# Mutating a nanobody against a VRR-NUC domain-containing protein

## The starting design

The starting design is a 123-residue nanobody (VHH), modelled against two helices and nearby loop residues of a VRR-NUC domain-containing protein. Nothing here was measured in a lab: the structures are predictions, and each effect is judged by calculation.

Target: MRESSIERKLVQGIKKAGGLCMKFTSPGRRGVPDRIILINGKILFVELKAPGGELSELQRVMISNMRFNGARVEIIDSAEKVYRLLEELT

Starting nanobody: QVQLVESGGGLVQAGGSLRLSCTASGRTSSILIMAWFRQAPGKERDRVSAILWDDGDTWYHDSVKGRFTISRDNAKNTVYLQMNSLKPEDTAVYYCAAKITGLFTGGNNYNYWGQGTQVTVSS

In silico complex, binder last:
């Protein structure tokens, strides 16, 4: 299963549930998560990976910094994790 | 707003098969996830399998992978759980449950539940 298929499942699921799943970028900063999700009073970031994919060094550092500063960041690398996240957020 | 009715439970010998059905009625267009849960006497209710309503993607608990199959019949608003190679440890009351858009409950707290159907697997 490709990363793009996992991303499409997440985006479509959040949209149906009435939430927003937007691309996330931070000009001038590298390694930020792919998506920001707003749903049911919750805000979280999602990094998408193909199954078996690993975070780059930049991604690991950035995600660690974001989590230290109180951000929720999830790494989603399977359809099962998409289902589990959707179940939690709905 | 959504009503769920299960059927198909019964007594079967180990190694046998059963097919459970769950028919949804009411505002079925609002359904996000349908799932089967089971609860054995004295145990917590466990998630068995789930299906994402629109795209048909499925999930299975490790204990049932390869033996159970969840499916959906769009024309009948019905979800099935085909249970093959049944074992005594599969004995439980099986529940159909639905999560819907617009009514947040989170996690294993599904919005609507059926009344359950008993599955008993004898050795």
């Amino acid at each position: 299963m490709r990363e793009s298929s996992i991303e499409r499942k997440l985006v479509q699921g959040i949209k149906k549930a009435g939430g927003l799943c937007m691309k996330f970028t931070s000009p001038g900063r590298r390694g930020v998560p792919d998506r920001i999700i707003l749903i049911n009073g919750k805000i979280l970031f999602v990094e998408l990976k193909a199954p078996g994919g690993e975070l780059s060094e930049l991604q690991r550092v950035m995600i660690s910094n974001m989590r230290f500063n109180g951000a929720r960041v999830e790494i989603i690398d399977s359809a099962e994790k998409v289902y589990r996240l959707l179940e939690e957020l709905t | 707003q959504v009503q769920l009715v299960e059927s198909g439970g019964g007594l079967v010998q180990a190694g046998g098969s059963l097919r459970l059905s769950c028919t949804a009625s009411g505002r079925t267009s609002s359904i996000l996830i349908m799932a089967w849960f089971r609860q054995a006497p004295g145990k917590e209710r466990d998630r068995v399998s789930a299906i994402l309503w629109d795209d048909g993607d499925t999930w299975y608990h490790d204990s049932v992978k390869g033996r159970f199959t969840i499916s959906r019949d769009n024309a009948k608003n019905t979800v099935y759980l085909q249970m093959n190679s049944l074992k005594p440890e599969d004995t439980a009351v099986y529940y159909c449950a639905a999560k819907i858009t617009g009514l947040f409950t989170g996690g294993n707290n599904y919005n609507y539940w059926g009344q359950g159907t008993q599955v008993t697997v004898s050795s």

Residues are numbered sequentially along each chain, not by an antibody scheme.

In CDR1, L32 lies against target K16, A17 and T90. In CDR2, D54 and D57 form salt bridges with target K16 and K9, while W59 rests on target E80 and Y83. Framework R47 pairs with target E87. CDR3 meets the end of the target chain through K99, F104, Y110 and the backbones of G106 and G107.

Each round mutates the nanobody and compares it with the reference, the best design so far.

## Round 1: T101->E/Y110->H

Computed binding goes down sharply with this CDR3 pair. T101 hydrogen-bonds to the backbone of target K16, and Y110 to target Y83 and E87. The variant has no reliable pose. Histidine may be too short to replace tyrosine, but either mutation could be responsible.

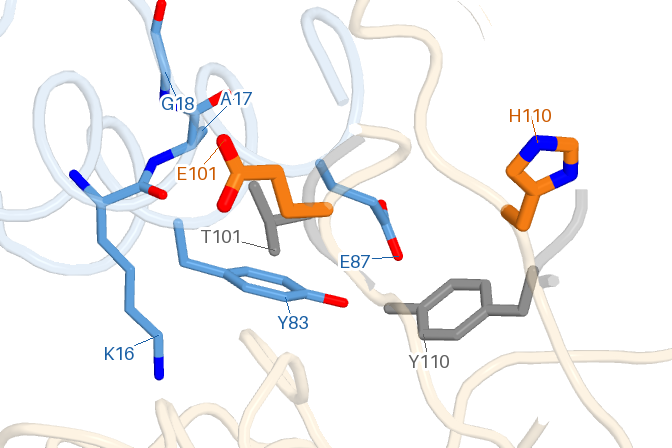
T101->E/Y110->H overlaid on the reference pose near target K16, Y83 and E87, with old side chains gray, new ones orange and target residues blue. Dashes in these pictures mark polar contacts in a single prediction; only those that persist from model to model count as bonds in the text.

## Round 2: G106->S/G107->Y

This variant ranks far worse, and the model cannot place it with confidence. The two glycines make backbone hydrogen bonds with target T90 and E87, respectively. Glycine permits close approach and unusual backbone angles, so added side chains plausibly disturb this stretch of CDR3.

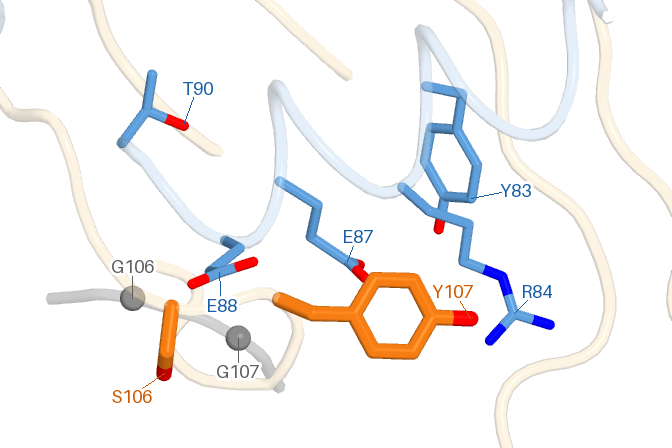
G106->S/G107->Y overlaid on the reference pose near target E87, E88 and T90.

## Round 3: T58->G/N109->L

The calculation favors this pair, which becomes the reference. Neither original residue contacts the target steadily; afterward, G58 only brushes target Y83 and L109 stays clear. The change lies around Y83: nanobody L52 and D57 now lie against it, D57 adding a hydrogen bond, while I33 and R47 let go. Glycine may let CDR2 settle differently, though L109 could also contribute.

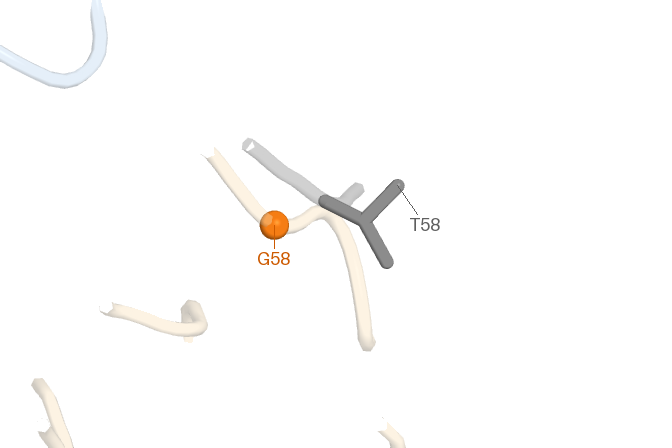
T58->G, with no target residue near enough to draw.

## Round 4: G58->N/F104->L

The double mutant scores far below the reference and has no dependable pose. In CDR3, the F104 ring covers target N40, K42, L89 and T90, and leucine offers less surface. Asparagine also removes the new glycine from CDR2, so the loss cannot be assigned to one site.

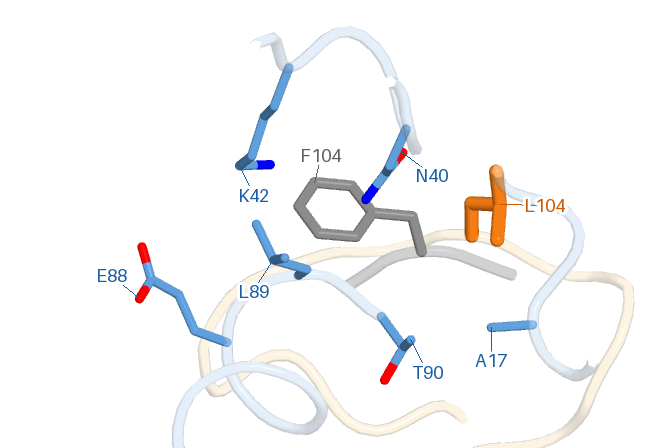
F104->L beside target N40, K42, L89 and T90.

## Round 5: L32->N/G58->K

These mutations are strongly disfavored by the calculation, which finds no convincing arrangement. L32 presents a nonpolar surface to target A17 and the carbon-rich parts of K16 and T90, a setting that probably suits asparagine poorly. Lysine at 58 may add to the damage.

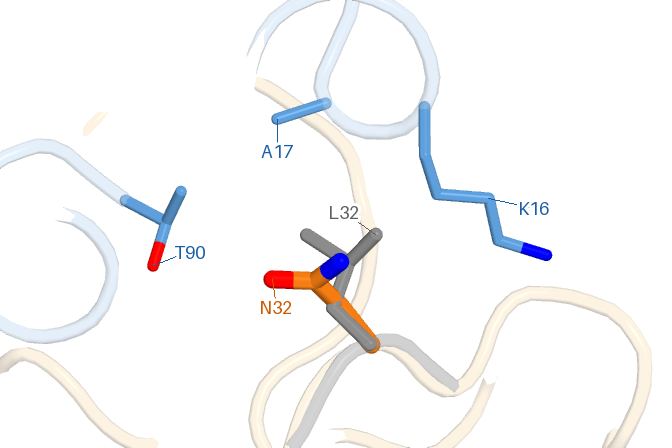
L32->N overlaid on the reference pose near target K16, A17 and T90.

## Round 6: D57->T

This single CDR2 mutation ranks much worse. D57 forms a salt bridge with target K9 and a hydrogen bond with target Y83; neutral threonine only grazes both. Nearby, W59 loses target E87 and Y60 loses its backbone bond to target R84. The carboxylate appears to help seat the whole segment.

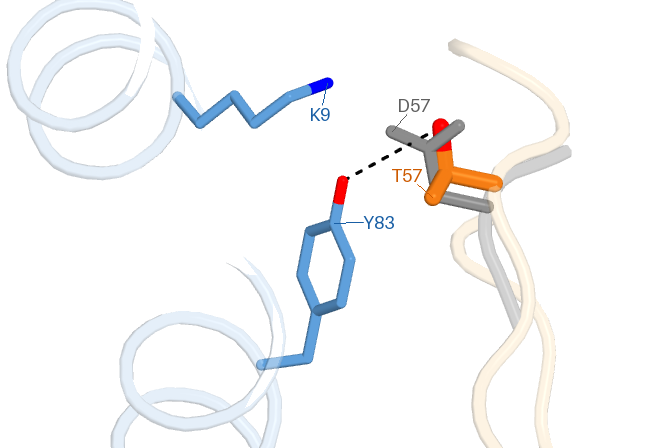
D57->T beside target K9 and Y83.

## Round 7: G58->Y

Computed binding falls steeply. Tyrosine makes no steady contact in place of glycine's light touch on target Y83. Nanobody D57 loses Y83, I33 and A50 return to it, and W59 loses its hydrogen bond to target E87. This partly undoes round 3, suggesting that glycine matters through the loop shape it allows.

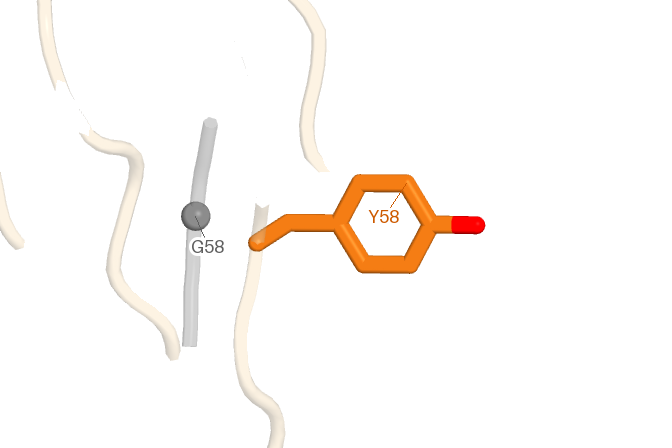
G58->Y, with no target residue within drawing range.

## Round 8: S29->R/G58->R

The pair scores well below the reference. In CDR1, position 29 only skims target K16, whether serine or arginine. R58 finds no steady partner, and the D57 and W59 contacts lost in round 7 disappear again. That repetition points toward position 58, without clearing R29.

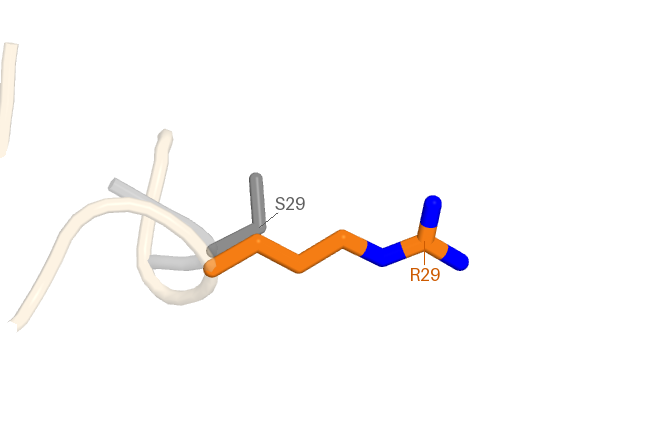
S29->R, with no target residue close enough to show.

## Round 9: L32->F

Computed binding goes up, and F32 is carried forward. Phenylalanine meets the same target residues as leucine, K16, A17 and T90, and its broader face probably fills the site better. Elsewhere, nanobody L52 gains target L86 and D55 forms a salt bridge with target K16, while W59 leaves target E80.

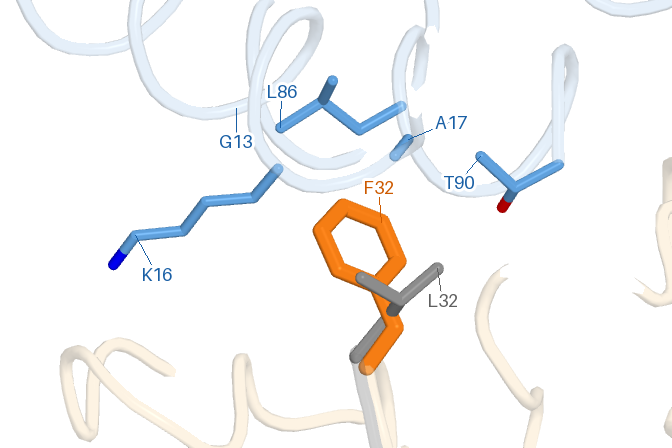
L32->F among target G13, K16, A17, L86 and T90.

## Round 10: T101->R/T105->L

This CDR3 pair ranks better and becomes the reference. Position 101 has only marginal contact with target K16 before and after. T105 brushes target N40 and T90, and L105 only T90. Nanobody K99 gains a hydrogen bond to the backbone of target E87, but the mutated residues' own contacts do not explain the improvement.

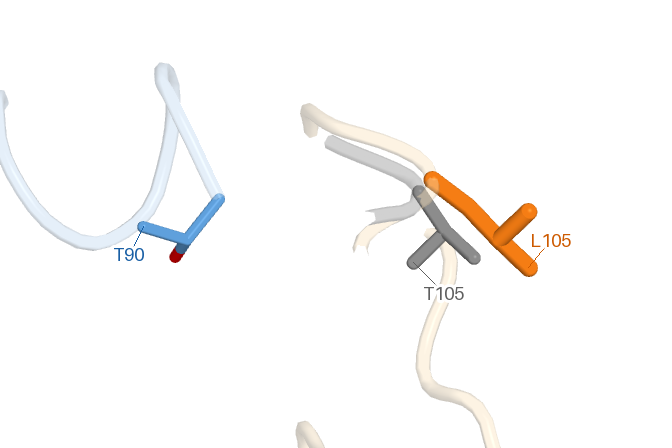
T105->L beside target T90.

## Round 11: G106->Y

The mutation is disfavored by the calculation. G106's backbone bond with target T90 gives way to a glancing tyrosine contact with target N40, and G107 loses its backbone bond, now with target E88. Nanobody F104 and N108 gain packing on target N40 and E88, apparently too little to repay the lost backbone pairing.

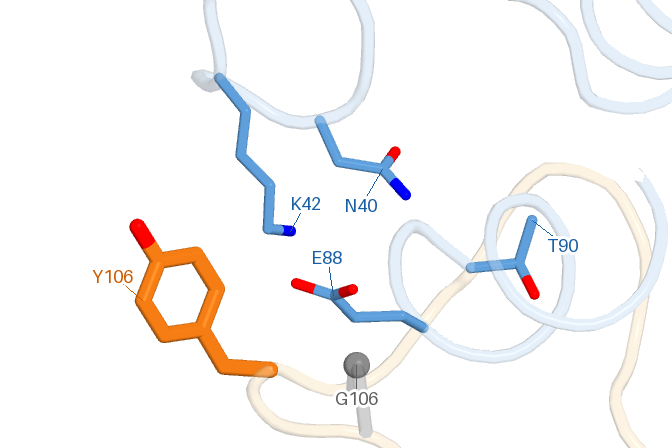
G106->Y near target N40, K42, E88 and T90.

## Round 12: F32->Y/D57->E

The variant ranks about level with the reference, which stays in place. Y32 keeps the ring's packing and adds a hydrogen bond to the backbone of target G13. E57 still lies against target Y83 but loses both the hydrogen bond to it and the salt bridge with target K9. A gain may offset a loss, or both mutations may be nearly neutral.

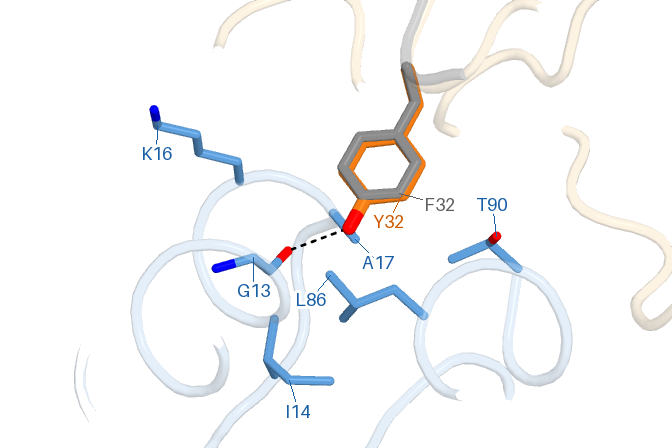
F32->Y near target G13, K16, A17 and T90.

## Round 13: G58->D/W59->A

Computed binding drops heavily, and no trustworthy pose remains. W59 lies across target Y83 and E87 and hydrogen-bonds to the latter, roles alanine cannot fill. Replacing G58 is already known to be costly, however, so tryptophan's share is uncertain.

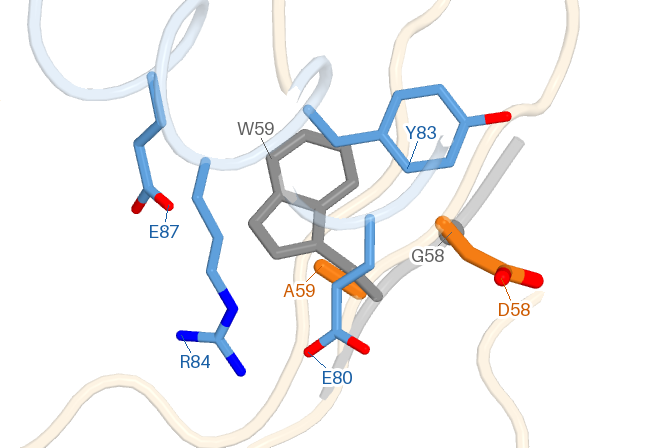
G58->D/W59->A overlaid on the reference pose near target E80, Y83, R84 and E87.

## Round 14: L52->G/N108->D

This pair scores far lower, without a settled pose. L52 supplies nonpolar contact with target Y83 and L86, which glycine would leave uncovered. N108 sits at the edge of target E87, where aspartate would bring like charges together. Either could explain the result.

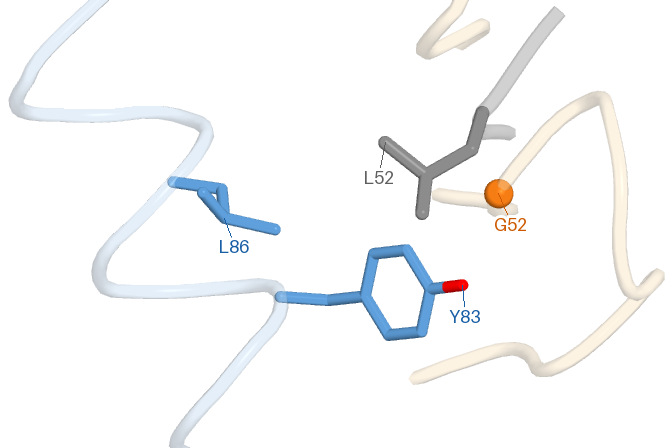
L52->G beside target Y83 and L86.

## Round 15: F32->E

The calculation strongly disfavors glutamate here and cannot position the variant reliably. Although target K16 offers an opposite charge, F32 also covers target A17 and T90. The site seems to need nonpolar surface more than a charge partner, consistent with the leucine, tyrosine and asparagine variants.

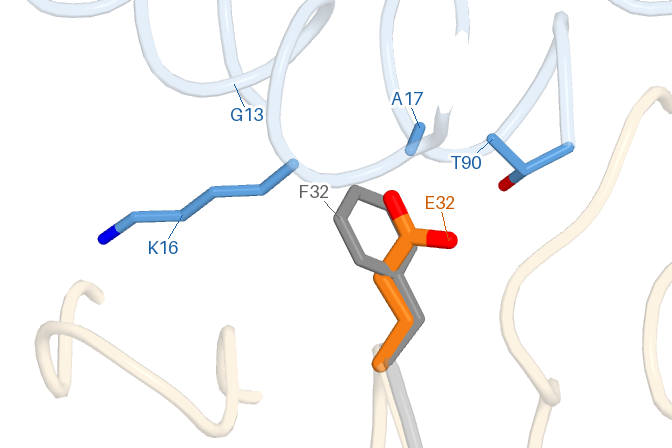
F32->E overlaid on the reference pose near target K16, A17 and T90.

## Round 16: D57->M/G106->M

The two methionines rank far worse. M57 retains packing on target Y83 but neither of aspartate's polar bonds. M106 trades the backbone bond with target T90 for contact with target K42. Both positions have suffered from single mutations, so both may contribute.

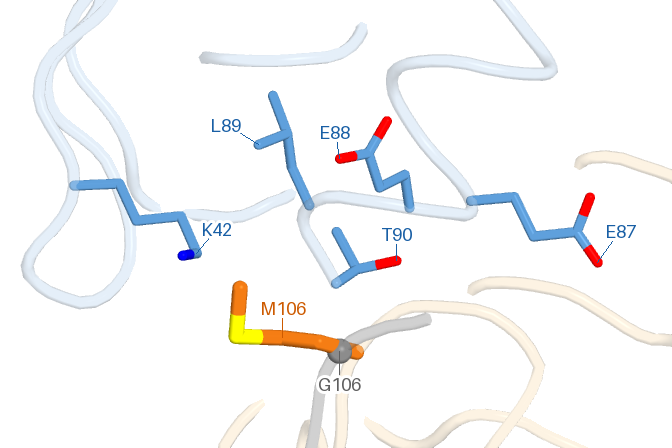
G106->M near target K42, E88 and T90.

## Round 17: F104->T/Y110->T

Computed binding goes down by a wide margin. F104 now rests on target A17 and T90, while Y110 lies against target E87 and hydrogen-bonds to it. Neither threonine keeps a steady contact. The bond from K99 to the target E87 backbone and that from G106 to target T90 also vanish, suggesting that one or both rings support CDR3.

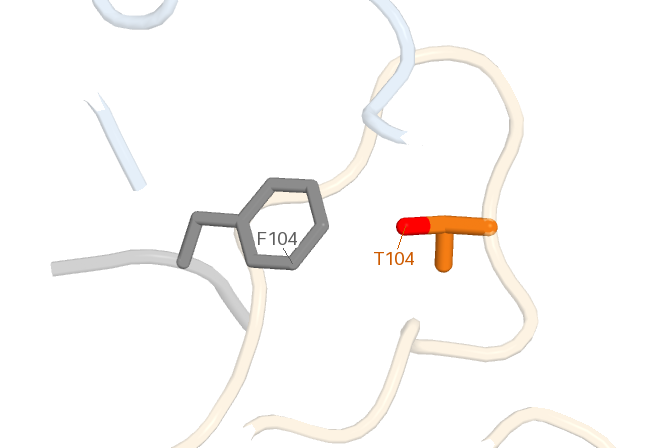
F104->T with the reference overlaid on the new pose and no target residue close enough to draw.

## Round 18: K99->Y/Y110->R

This variant scores far below the reference, and its placement is uncertain. K99 donates hydrogen bonds to the backbone of target E87 and T90, where a positive amine suits the end of a helix. Tyrosine lacks that charge. Arginine at 110 could in principle pair with target E87, but does not rescue this combination.

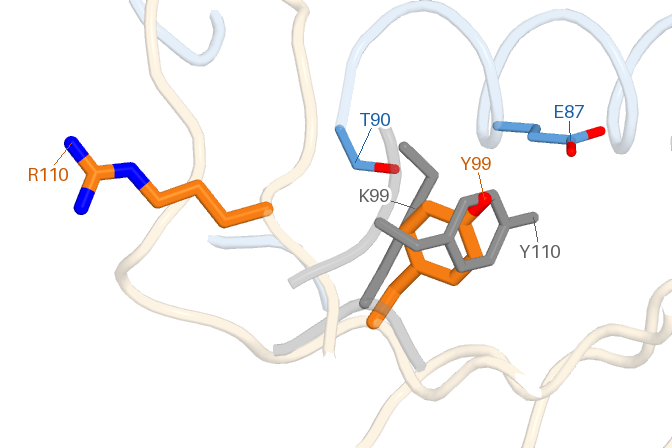
K99->Y/Y110->R overlaid on the reference pose near target E87 and T90.

## The final design

The best design is that of round 10, carrying L32->F/T58->G/T101->R/T105->L/N109->L. It ranks far better than the start, and its interface is predicted with confidence.

Final nanobody: QVQLVESGGGLVQAGGSLRLSCTASGRTSSIFIMAWFRQAPGKERDRVSAILWDDGDGWYHDSVKGRFTISRDNAKNTVYLQMNSLKPEDTAVYYCAAKIRGLFLGGNLYNYWGQGTQVTVSS

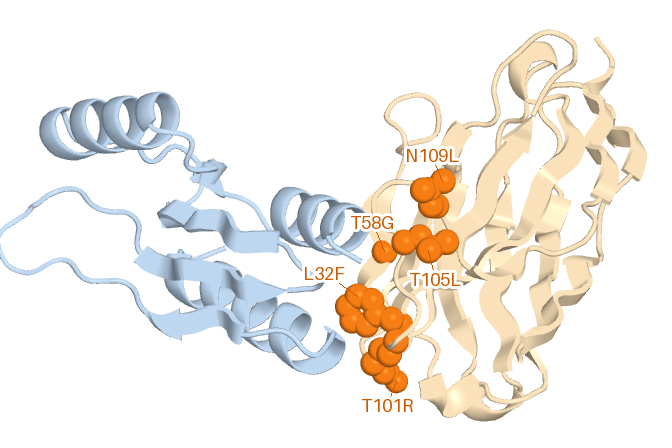
The final complex, with the target pale blue, the nanobody pale orange and side chains that differ from the start as orange spheres.

## What this target wants

The predictions favor an aromatic ring at nanobody position 32, against target K16, A17 and T90. Phenylalanine outranks leucine, and glutamate is strongly disfavored.

In CDR2, they favor an acidic residue at 57, near target K9 and Y83, and glycine at 58, apparently for loop shape. Aspartate at 57 makes both polar bonds, while glutamate is tolerated alongside Y32. Nanobody D55 supplies a further negative charge for target K16.

At the end of the target's last helix, the predictions favor close backbone pairing through nanobody G106 and probably G107, with K99 reaching the target backbone. Nanobody R47, W59 and Y110 surround target E87, while L52 covers target Y83 and L86, and F104 covers A17 and T90. These large side chains look worth keeping, though R47 is untested and the others, like K99, are changed only in pairs.

The changes to avoid, by these calculations, are charge in place of the ring at 32, neutral replacements at 57, side chains at 58 or 106, and shrinking the residues that pack against the target.